The target is a hemerythrin domain-containing protein from Segeticoccus rhizosphaerae. Its site is a mostly helical surface with adjoining proline-rich loops, engaged here by a 66-residue minibinder.

Target sequence: MANEAPEKNVIAVLVQDHDRIRSLFGEVQAARYADRRQEVAHELSALLVQHSTAEEMFLYPEVRESIADGPSRADRGLQEHKDLERRLKKWGRGGDDEEFMAAFHDVRAAVLQHVEEEEQELFPALEAQIPVERLHELALRIEQSERIGPTRPHPSAPHRPPVNKLLAPGMGIVDHLRDRLAGRRGH

Starting binder: MTPRERKERQIENVREEVGGKPLTAEAVIQLIREYLRKYEAGEIDFYDFLRNAFELAAVLVEILNQ

Modelled complex:
Amino acid sequence: MANEAPEKNVIAVLVQDHDRIRSLFGEVQAARYADRRQEVAHELSALLVQHSTAEEMFLYPEVRESIADGPSRADRGLQEHKDLERRLKKWGRGGDDEEFMAAFHDVRAAVLQHVEEEEQELFPALEAQIPVERLHELALRIEQSERIGPTRPHPSAPHRPPVNKLLAPGMGIVDHLRDRLAGRRGH
Amino acid sequence: MTPRERKERQIENVREEVGGKPLTAEAVIQLIREYLRKYEAGEIDFYDFLRNAFELAAVLVEILNQ
Repeated sequence: MANEAPEKNVIAVLVQDHDRIRSLFGEVQAARYADRRQEVAHELSALLVQHSTAEEMFLYPEVRESIADGPSRADRGLQEHKDLERRLKKWGRGGDDEEFMAAFHDVRAAVLQHVEEEEQELFPALEAQIPVERLHELALRIEQSERIGPTRPHPSAPHRPPVNKLLAPGMGIVDHLRDRLAGRRGH
Repeated sequence: MTPRERKERQIENVREEVGGKPLTAEAVIQLIREYLRKYEAGEIDFYDFLRNAFELAAVLVEILNQ
């Protein structure tokens, strides 16, 4: 019966993001060359910001309203996200290899602790206390937000690596609106 | 406060940022493009751009589902 649930819930979506985050931490640590390391670091930073933003906009309001000790749990998550963004900005300012890796390890430790707490404590509470239909609705909203966000490259974007892949004028949002307008025109 | 009321407050915060104009999908898109212009001009850093762009994308999802 558990293997026959075709609809995705928000926990599955968020755990998938956590797995990607864990994989990217490993890639930064394994990278042999500074150019590759920086490229992976930018990808990881964008994923962390996208993931945390989706939780803040869609998950934590539901946590606050709908589960036991919800306001306290949501406030802790929001504070941990604020701390993470401060660490990401410090890491993004760069420095020599030693400073870069020290800041990386600070980000990694904070993120791994945060995601473990979510998986061990928050996600089981959501699964136990939130109707399955609502968990599915949250998943759809988060996935839609990820599709609309700045994910498509454009040649005129800034020259900094991975930034130009995220910042193109065709970045999801414009394409989404264009598709709706095309439907009006009979596409 | 209900989940819908909380979402409406978050959307109202963005409405204040558009300067009192109607909060439409195109207004949100223009805000995102303005943050991109600021990043390209060096007025904000990469993480400030990412944060604002993803937050506005999430608000856009709410607008499109109304």

All structures and binding outcomes below are predicted by computation, and none has been measured. Each mutant carries two substitutions in the binder and is compared with the baseline, the best design up to that point.

Glu40Val with Ala58Leu is predicted to be strongly deleterious. Binder Glu40 has no stable contact, whereas Ala58, in helix 3, rests against target Met57 and Phe58. The mutant cannot be placed reliably, perhaps because leucine overfills that space.

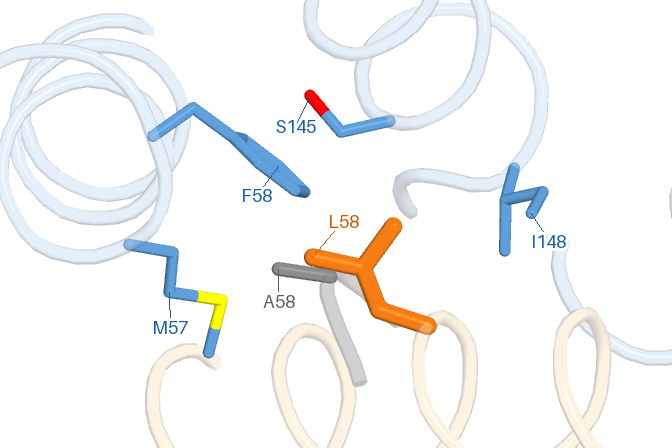
Ala58Leu beside target Met57 and Phe58, with the old side chain gray, the new one orange and target residues blue. The close-ups each come from a single predicted structure, whose polar contacts are dashed; the description keeps to bonds found in a majority of the models.

Tyr39Trp with Ala57Ser underperforms badly in silico, leaving the binding mode uncertain. Binder Tyr39 makes no lasting contact, but Ala57 lies against target Ile148, a nonpolar partner that may suit a hydroxyl poorly.

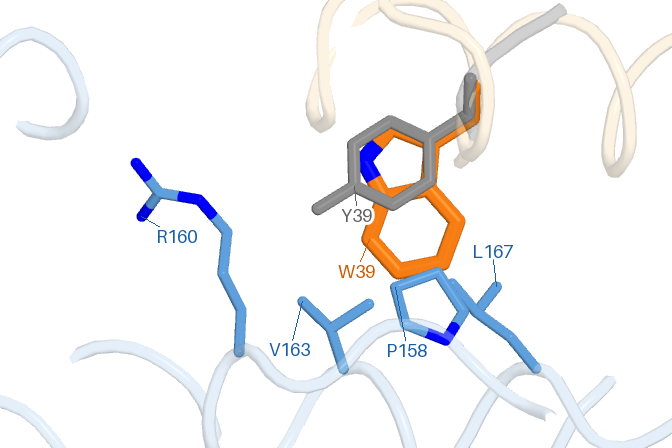
Tyr39Trp overlaid on the baseline pose, near target Pro158, Arg160, Val163 and Leu167.

With Pro3Ile and Leu50Met, predicted affinity decreases sharply. In the baseline, Pro3 touches target Glu65 and Leu50 sits on target Ala46 and Val49. No dependable pose emerges, and either change of shape could be responsible.

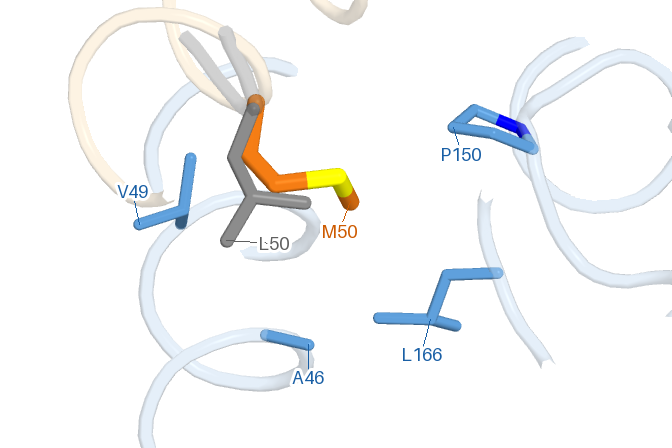
Leu50Met overlaid on the baseline pose, near target Ala46 and Val49.

Met1Asn with Glu62Ala is predicted to be deleterious, and its placement is uncertain. Binder Met1 has no regular partner, so the likelier cause is the truncation of Glu62, which lies against target Phe58 and forms a salt bridge with target Arg141.

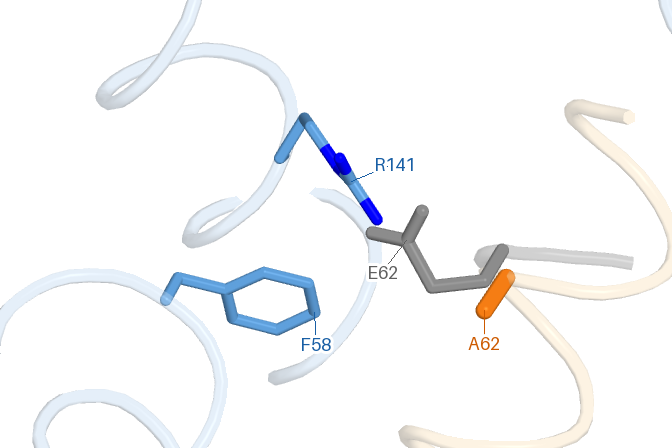
Glu62Ala beside target Phe58 and Arg141.

Pro3Gly with Glu55Gln outperforms the baseline in silico and replaces it. Binder Gly3 trades proline's packing against target Glu65 for a backbone hydrogen bond. Gln55 stays on target Thr53 but no longer holds a negative charge beside target Glu56, which plausibly relieves repulsion. Binder Gln10 also gains a hydrogen bond to the backbone of that Glu56.

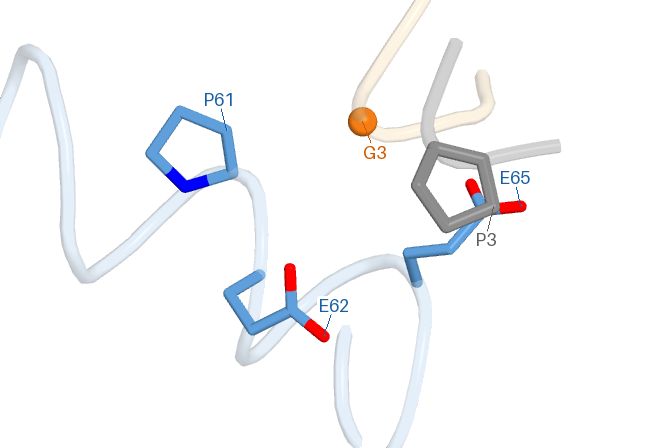
Pro3Gly near target Pro61, Glu62 and Glu65.

For Gln10Tyr with Asn65Asp, predicted affinity is lower. Binder Tyr10 loses the glutamine's hydrogen bond and its contact with target Met57. Asp65 forms a salt bridge with target Arg141 in place of asparagine's hydrogen bonds to target Arg141 and Gln144. The new charge pair apparently does not repay these losses.

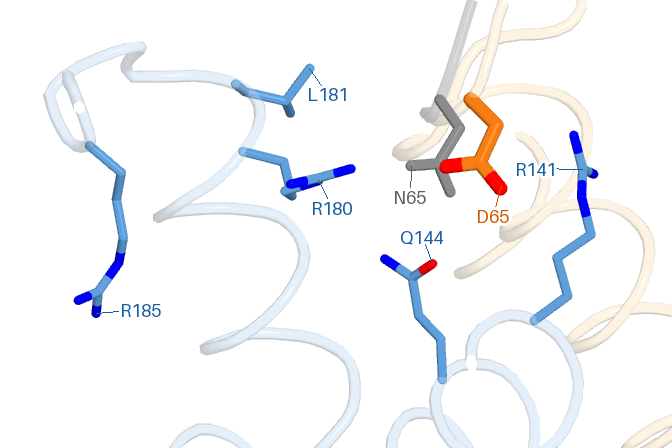
Asn65Asp near target Arg141 and Gln144.

Arg51Phe with Leu64Ile underperforms in silico. Binder Phe51 reaches target Val49, Glu85 and Lys89, but cannot reproduce arginine's salt bridge with target Glu56. Ile64 keeps target Arg178 and Leu181 while losing Leu177. Both the missing charge and the altered branching may contribute.

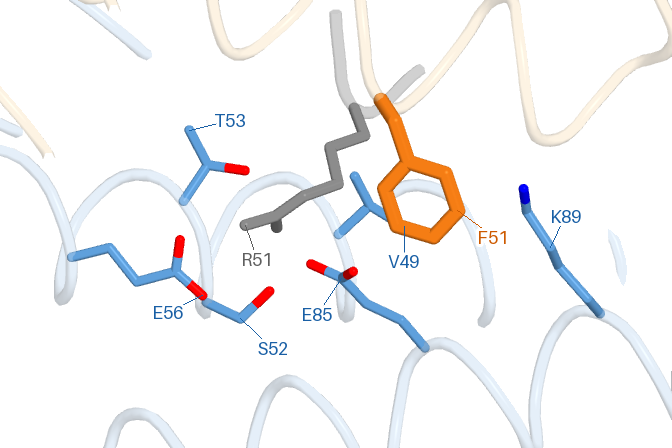
Arg51Phe among target Val49, Glu56, Glu85 and Lys89.

Asp45Gly with Ala57Asp is predicted to be highly deleterious, with no trustworthy pose. Glycine removes a salt bridge between the binder's loop and target Lys89, and aspartate puts a charge where alanine meets target Ile148. As with serine, polarity at binder position 57 is a plausible liability.

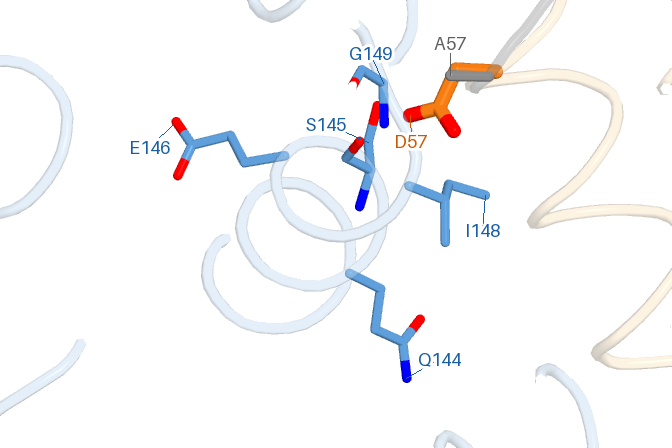
Ala57Asp overlaid on the baseline pose, near target Ser145, Glu146 and Ile148.

Predicted affinity decreases with Glu40Met and Val61Ile. Binder Glu40 now lies against target Pro161, which methionine only grazes. Ile61 retains valine's contacts with target Gln144, Ser145 and Ile148, but exchanges Arg141 for Leu181. These modest differences do not clearly explain the result.

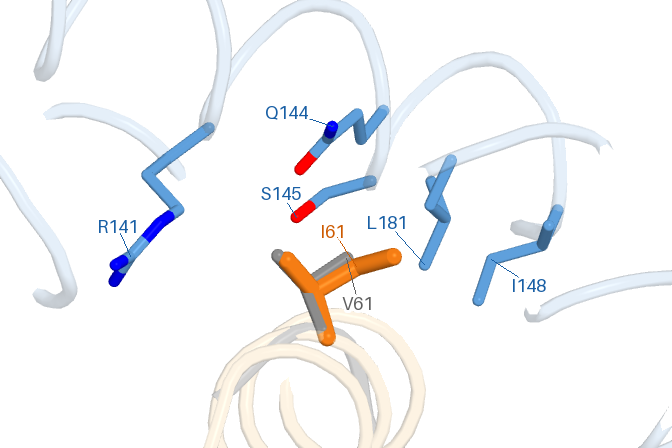
Val61Ile among target Arg141, Gln144, Ser145, Ile148 and Leu181.

Ile29Lys with Glu62Asp gives much lower predicted affinity. Binder Ile29, in helix 2, covers target Leu167 and Ile173, and lysine abandons both. Asp62 forms a salt bridge with target Arg141, which glutamate only brushes in this baseline, so the lost hydrophobic contact seems the likelier cause.

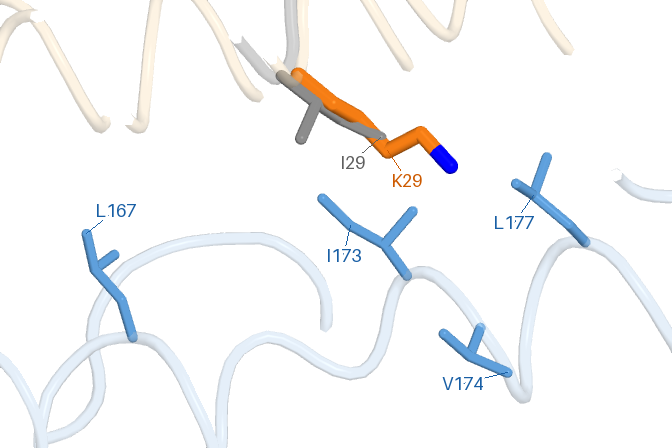
Ile29Lys near target Leu167, Ile173 and Val174.

Glu40Lys with Asp45Glu is predicted to be neutral, and the baseline stands. Binder Lys40 leaves target Pro161, and Glu45 loses the salt bridge with target Lys89. Neither interaction therefore appears essential.

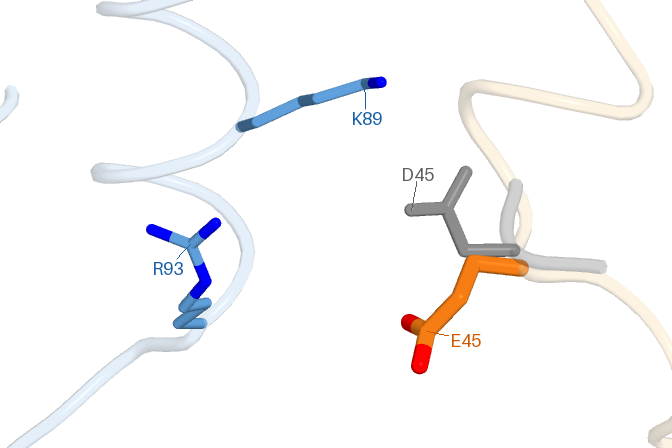
Asp45Glu near target Lys89 and Arg93.

Gly3Ala with Arg33Met underperforms in silico. Binder Ala3 touches target Pro61 and Glu65 without glycine's hydrogen bond. Met33 loses arginine's hydrogen bonds to the backbone of target Leu167 and Ala168, which its side chain cannot donate. The pose shifts and helix 2 loses contacts with target Val174, suggesting that these polar links help position the binder.

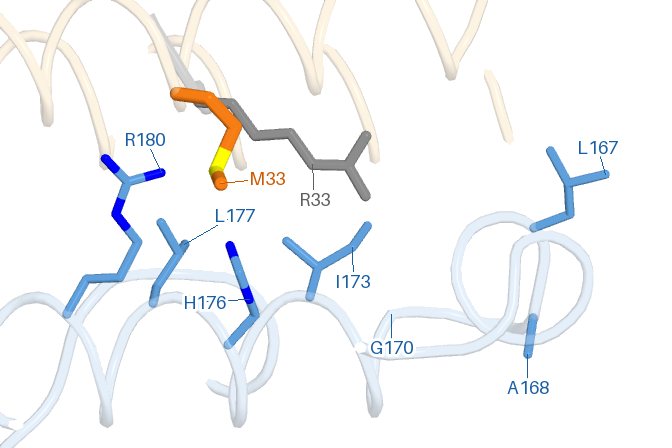
Arg33Met near target Leu167 and Ala168.

Phe46Asp with Ala58Phe causes a large decrease in predicted affinity, and the complex is poorly defined. Aspartate replaces a binder ring that lies on target Pro153 and Pro162, while phenylalanine may crowd target Met57 and Phe58. Either could suffice.

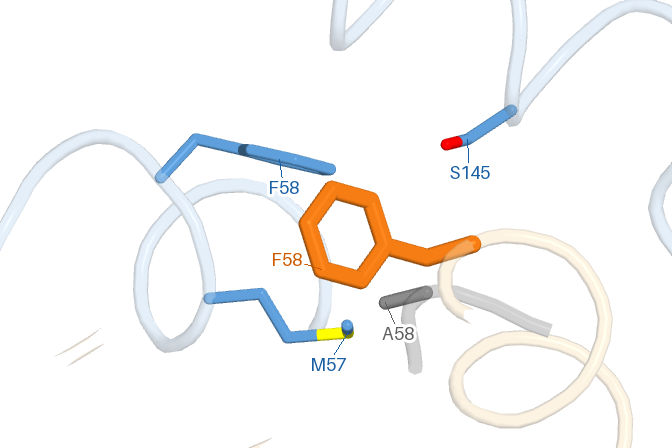
Ala58Phe beside target Met57, Phe58 and Ser145.

Asn52Gln with Phe54Asn is predicted to be beneficial and becomes the baseline. Binder position 52 has no consistent partner before or after. Asn54 keeps the ring's contacts with target Gln50, Thr53 and Pro150, but gives up Val49. A smaller amide may suit this partly polar patch, although the contacts show no new bond to explain the gain.

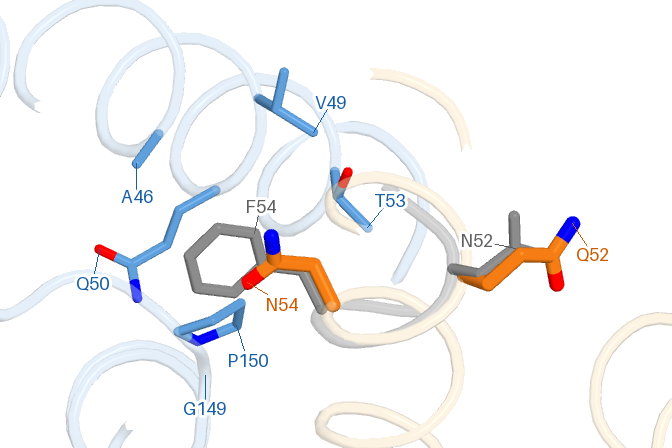
Phe54Asn and Asn52Gln, with target Val49, Gln50, Thr53 and Pro150.

Predicted affinity increases with Val18Leu and Tyr47Phe, and both are carried forward. Neither residue at binder position 18 engages the target steadily. Phe47 keeps tyrosine's contacts with target Val49, Glu85, Leu88 and Lys89, and binder Lys7 newly meets target Pro61. Shedding a partly buried hydroxyl or improving the binder's own packing could help, but the contacts do not settle this.

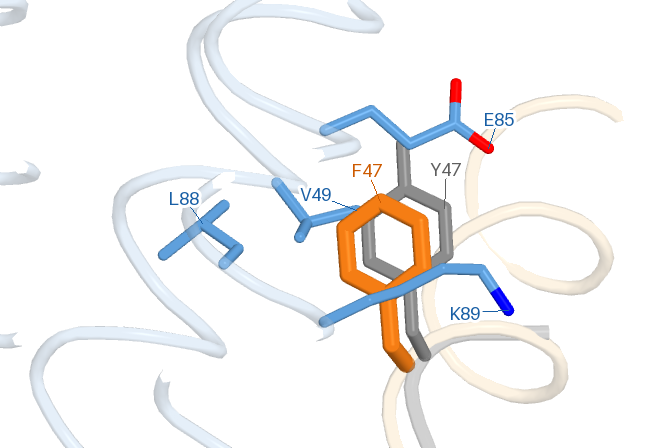
Tyr47Phe against target Val49, Glu85, Leu88 and Lys89.

Glu26Asp with Asp48Asn is predicted to be severely deleterious, yielding no reliable complex. The substitutions shorten a binder side chain that reaches target Val174 and neutralize one that pairs with target Lys89. Chemically small changes may thus disrupt contacts that depend on length or charge.

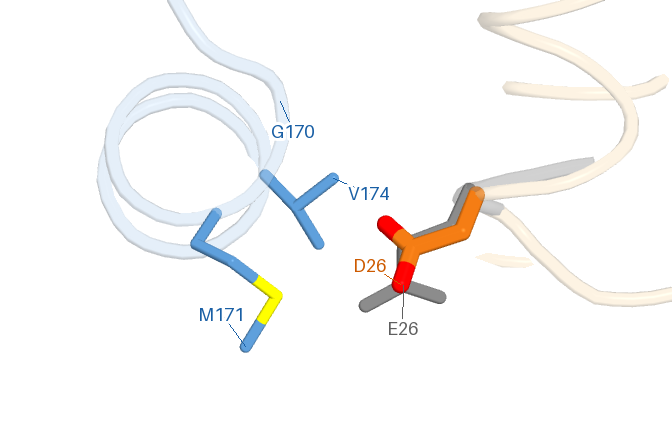
Glu26Asp overlaid on the baseline pose, near target Gly170, Met171 and Val174.

For Asp48Tyr with Ala58Leu, predicted affinity is far lower and the pose is unresolved. The mutant removes the same charge opposite target Lys89 and adds bulk against target Met57 and Phe58. Each feature has accompanied an earlier large loss, so their effects cannot be separated.

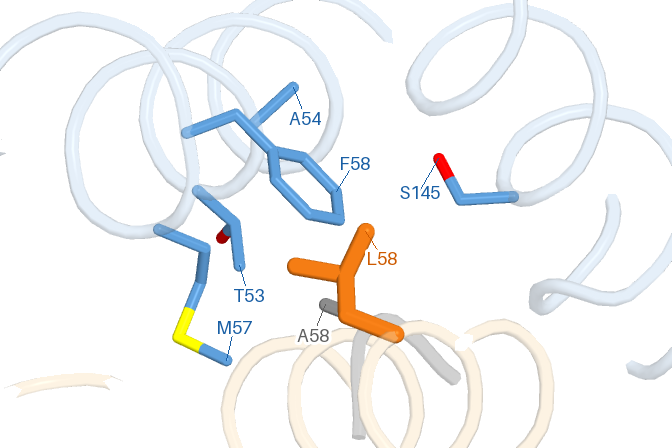
Ala58Leu among target Thr53, Ala54, Met57 and Phe58.

Phe46Glu with Asn54Phe underperforms in silico. Binder Phe46 now rests on target His42, which glutamate scarcely reaches. The restored Phe54 adds target Gly149 to asparagine's contacts, but binder Leu50 loses target Val49 and binder Val61 loses target Phe58. This is consistent with a preference for asparagine at position 54, though the lost ring at 46 may also matter.

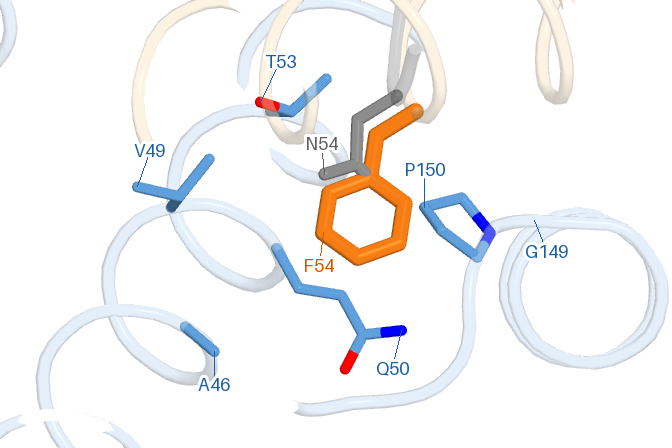
Asn54Phe near target Gln50, Thr53, Gly149 and Pro150.

The best design overall carries Pro3Gly, Val18Leu, Tyr47Phe, Asn52Gln, Phe54Asn and Glu55Gln. Its predicted affinity is much higher than that of the starting binder, and its interface is modelled with confidence.

Final binder: MTGRERKERQIENVREELGGKPLTAEAVIQLIREYLRKYEAGEIDFFDFLRQANQLAAVLVEILNQ

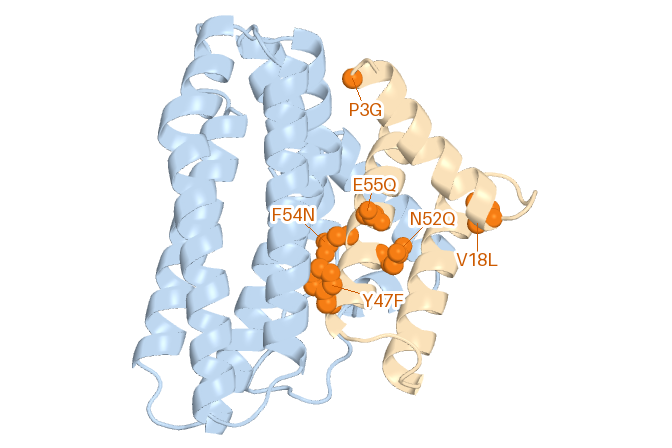
The final complex, with the target pale blue, the binder pale orange and side chains that differ from the start as orange spheres.

The predictions favor an interface carried by binder helix 3, although paired substitutions make each positional preference an inference. Nonpolar binder residues suit the target's hydrophobic patches: Phe47 and Leu50 around target Val49, Val61 by target Phe58, and Leu64 by target Leu177 and Leu181. Phe46 is best kept aromatic and Ile29 hydrophobic. Alanine is favored at binder positions 57 and 58, facing target Ile148 and the Met57–Phe58 pair, respectively.

Among the polar contacts, the predictions favor binder Asp48 opposite target Lys89, Arg51 opposite target Glu56, and neutral amides at 54 and 55 around target Thr53. Binder Gly3, Gln10, Arg33 and Asn65 supply hydrogen bonds to target Glu65, Glu56, Ala168 and Gln144, respectively, and glutamate is best retained at binder positions 26 and 62. The changes to avoid are polarity at 57, bulk at 58, loss of charge at 48 or 51, and an acidic side chain at 46 or beside target Glu56.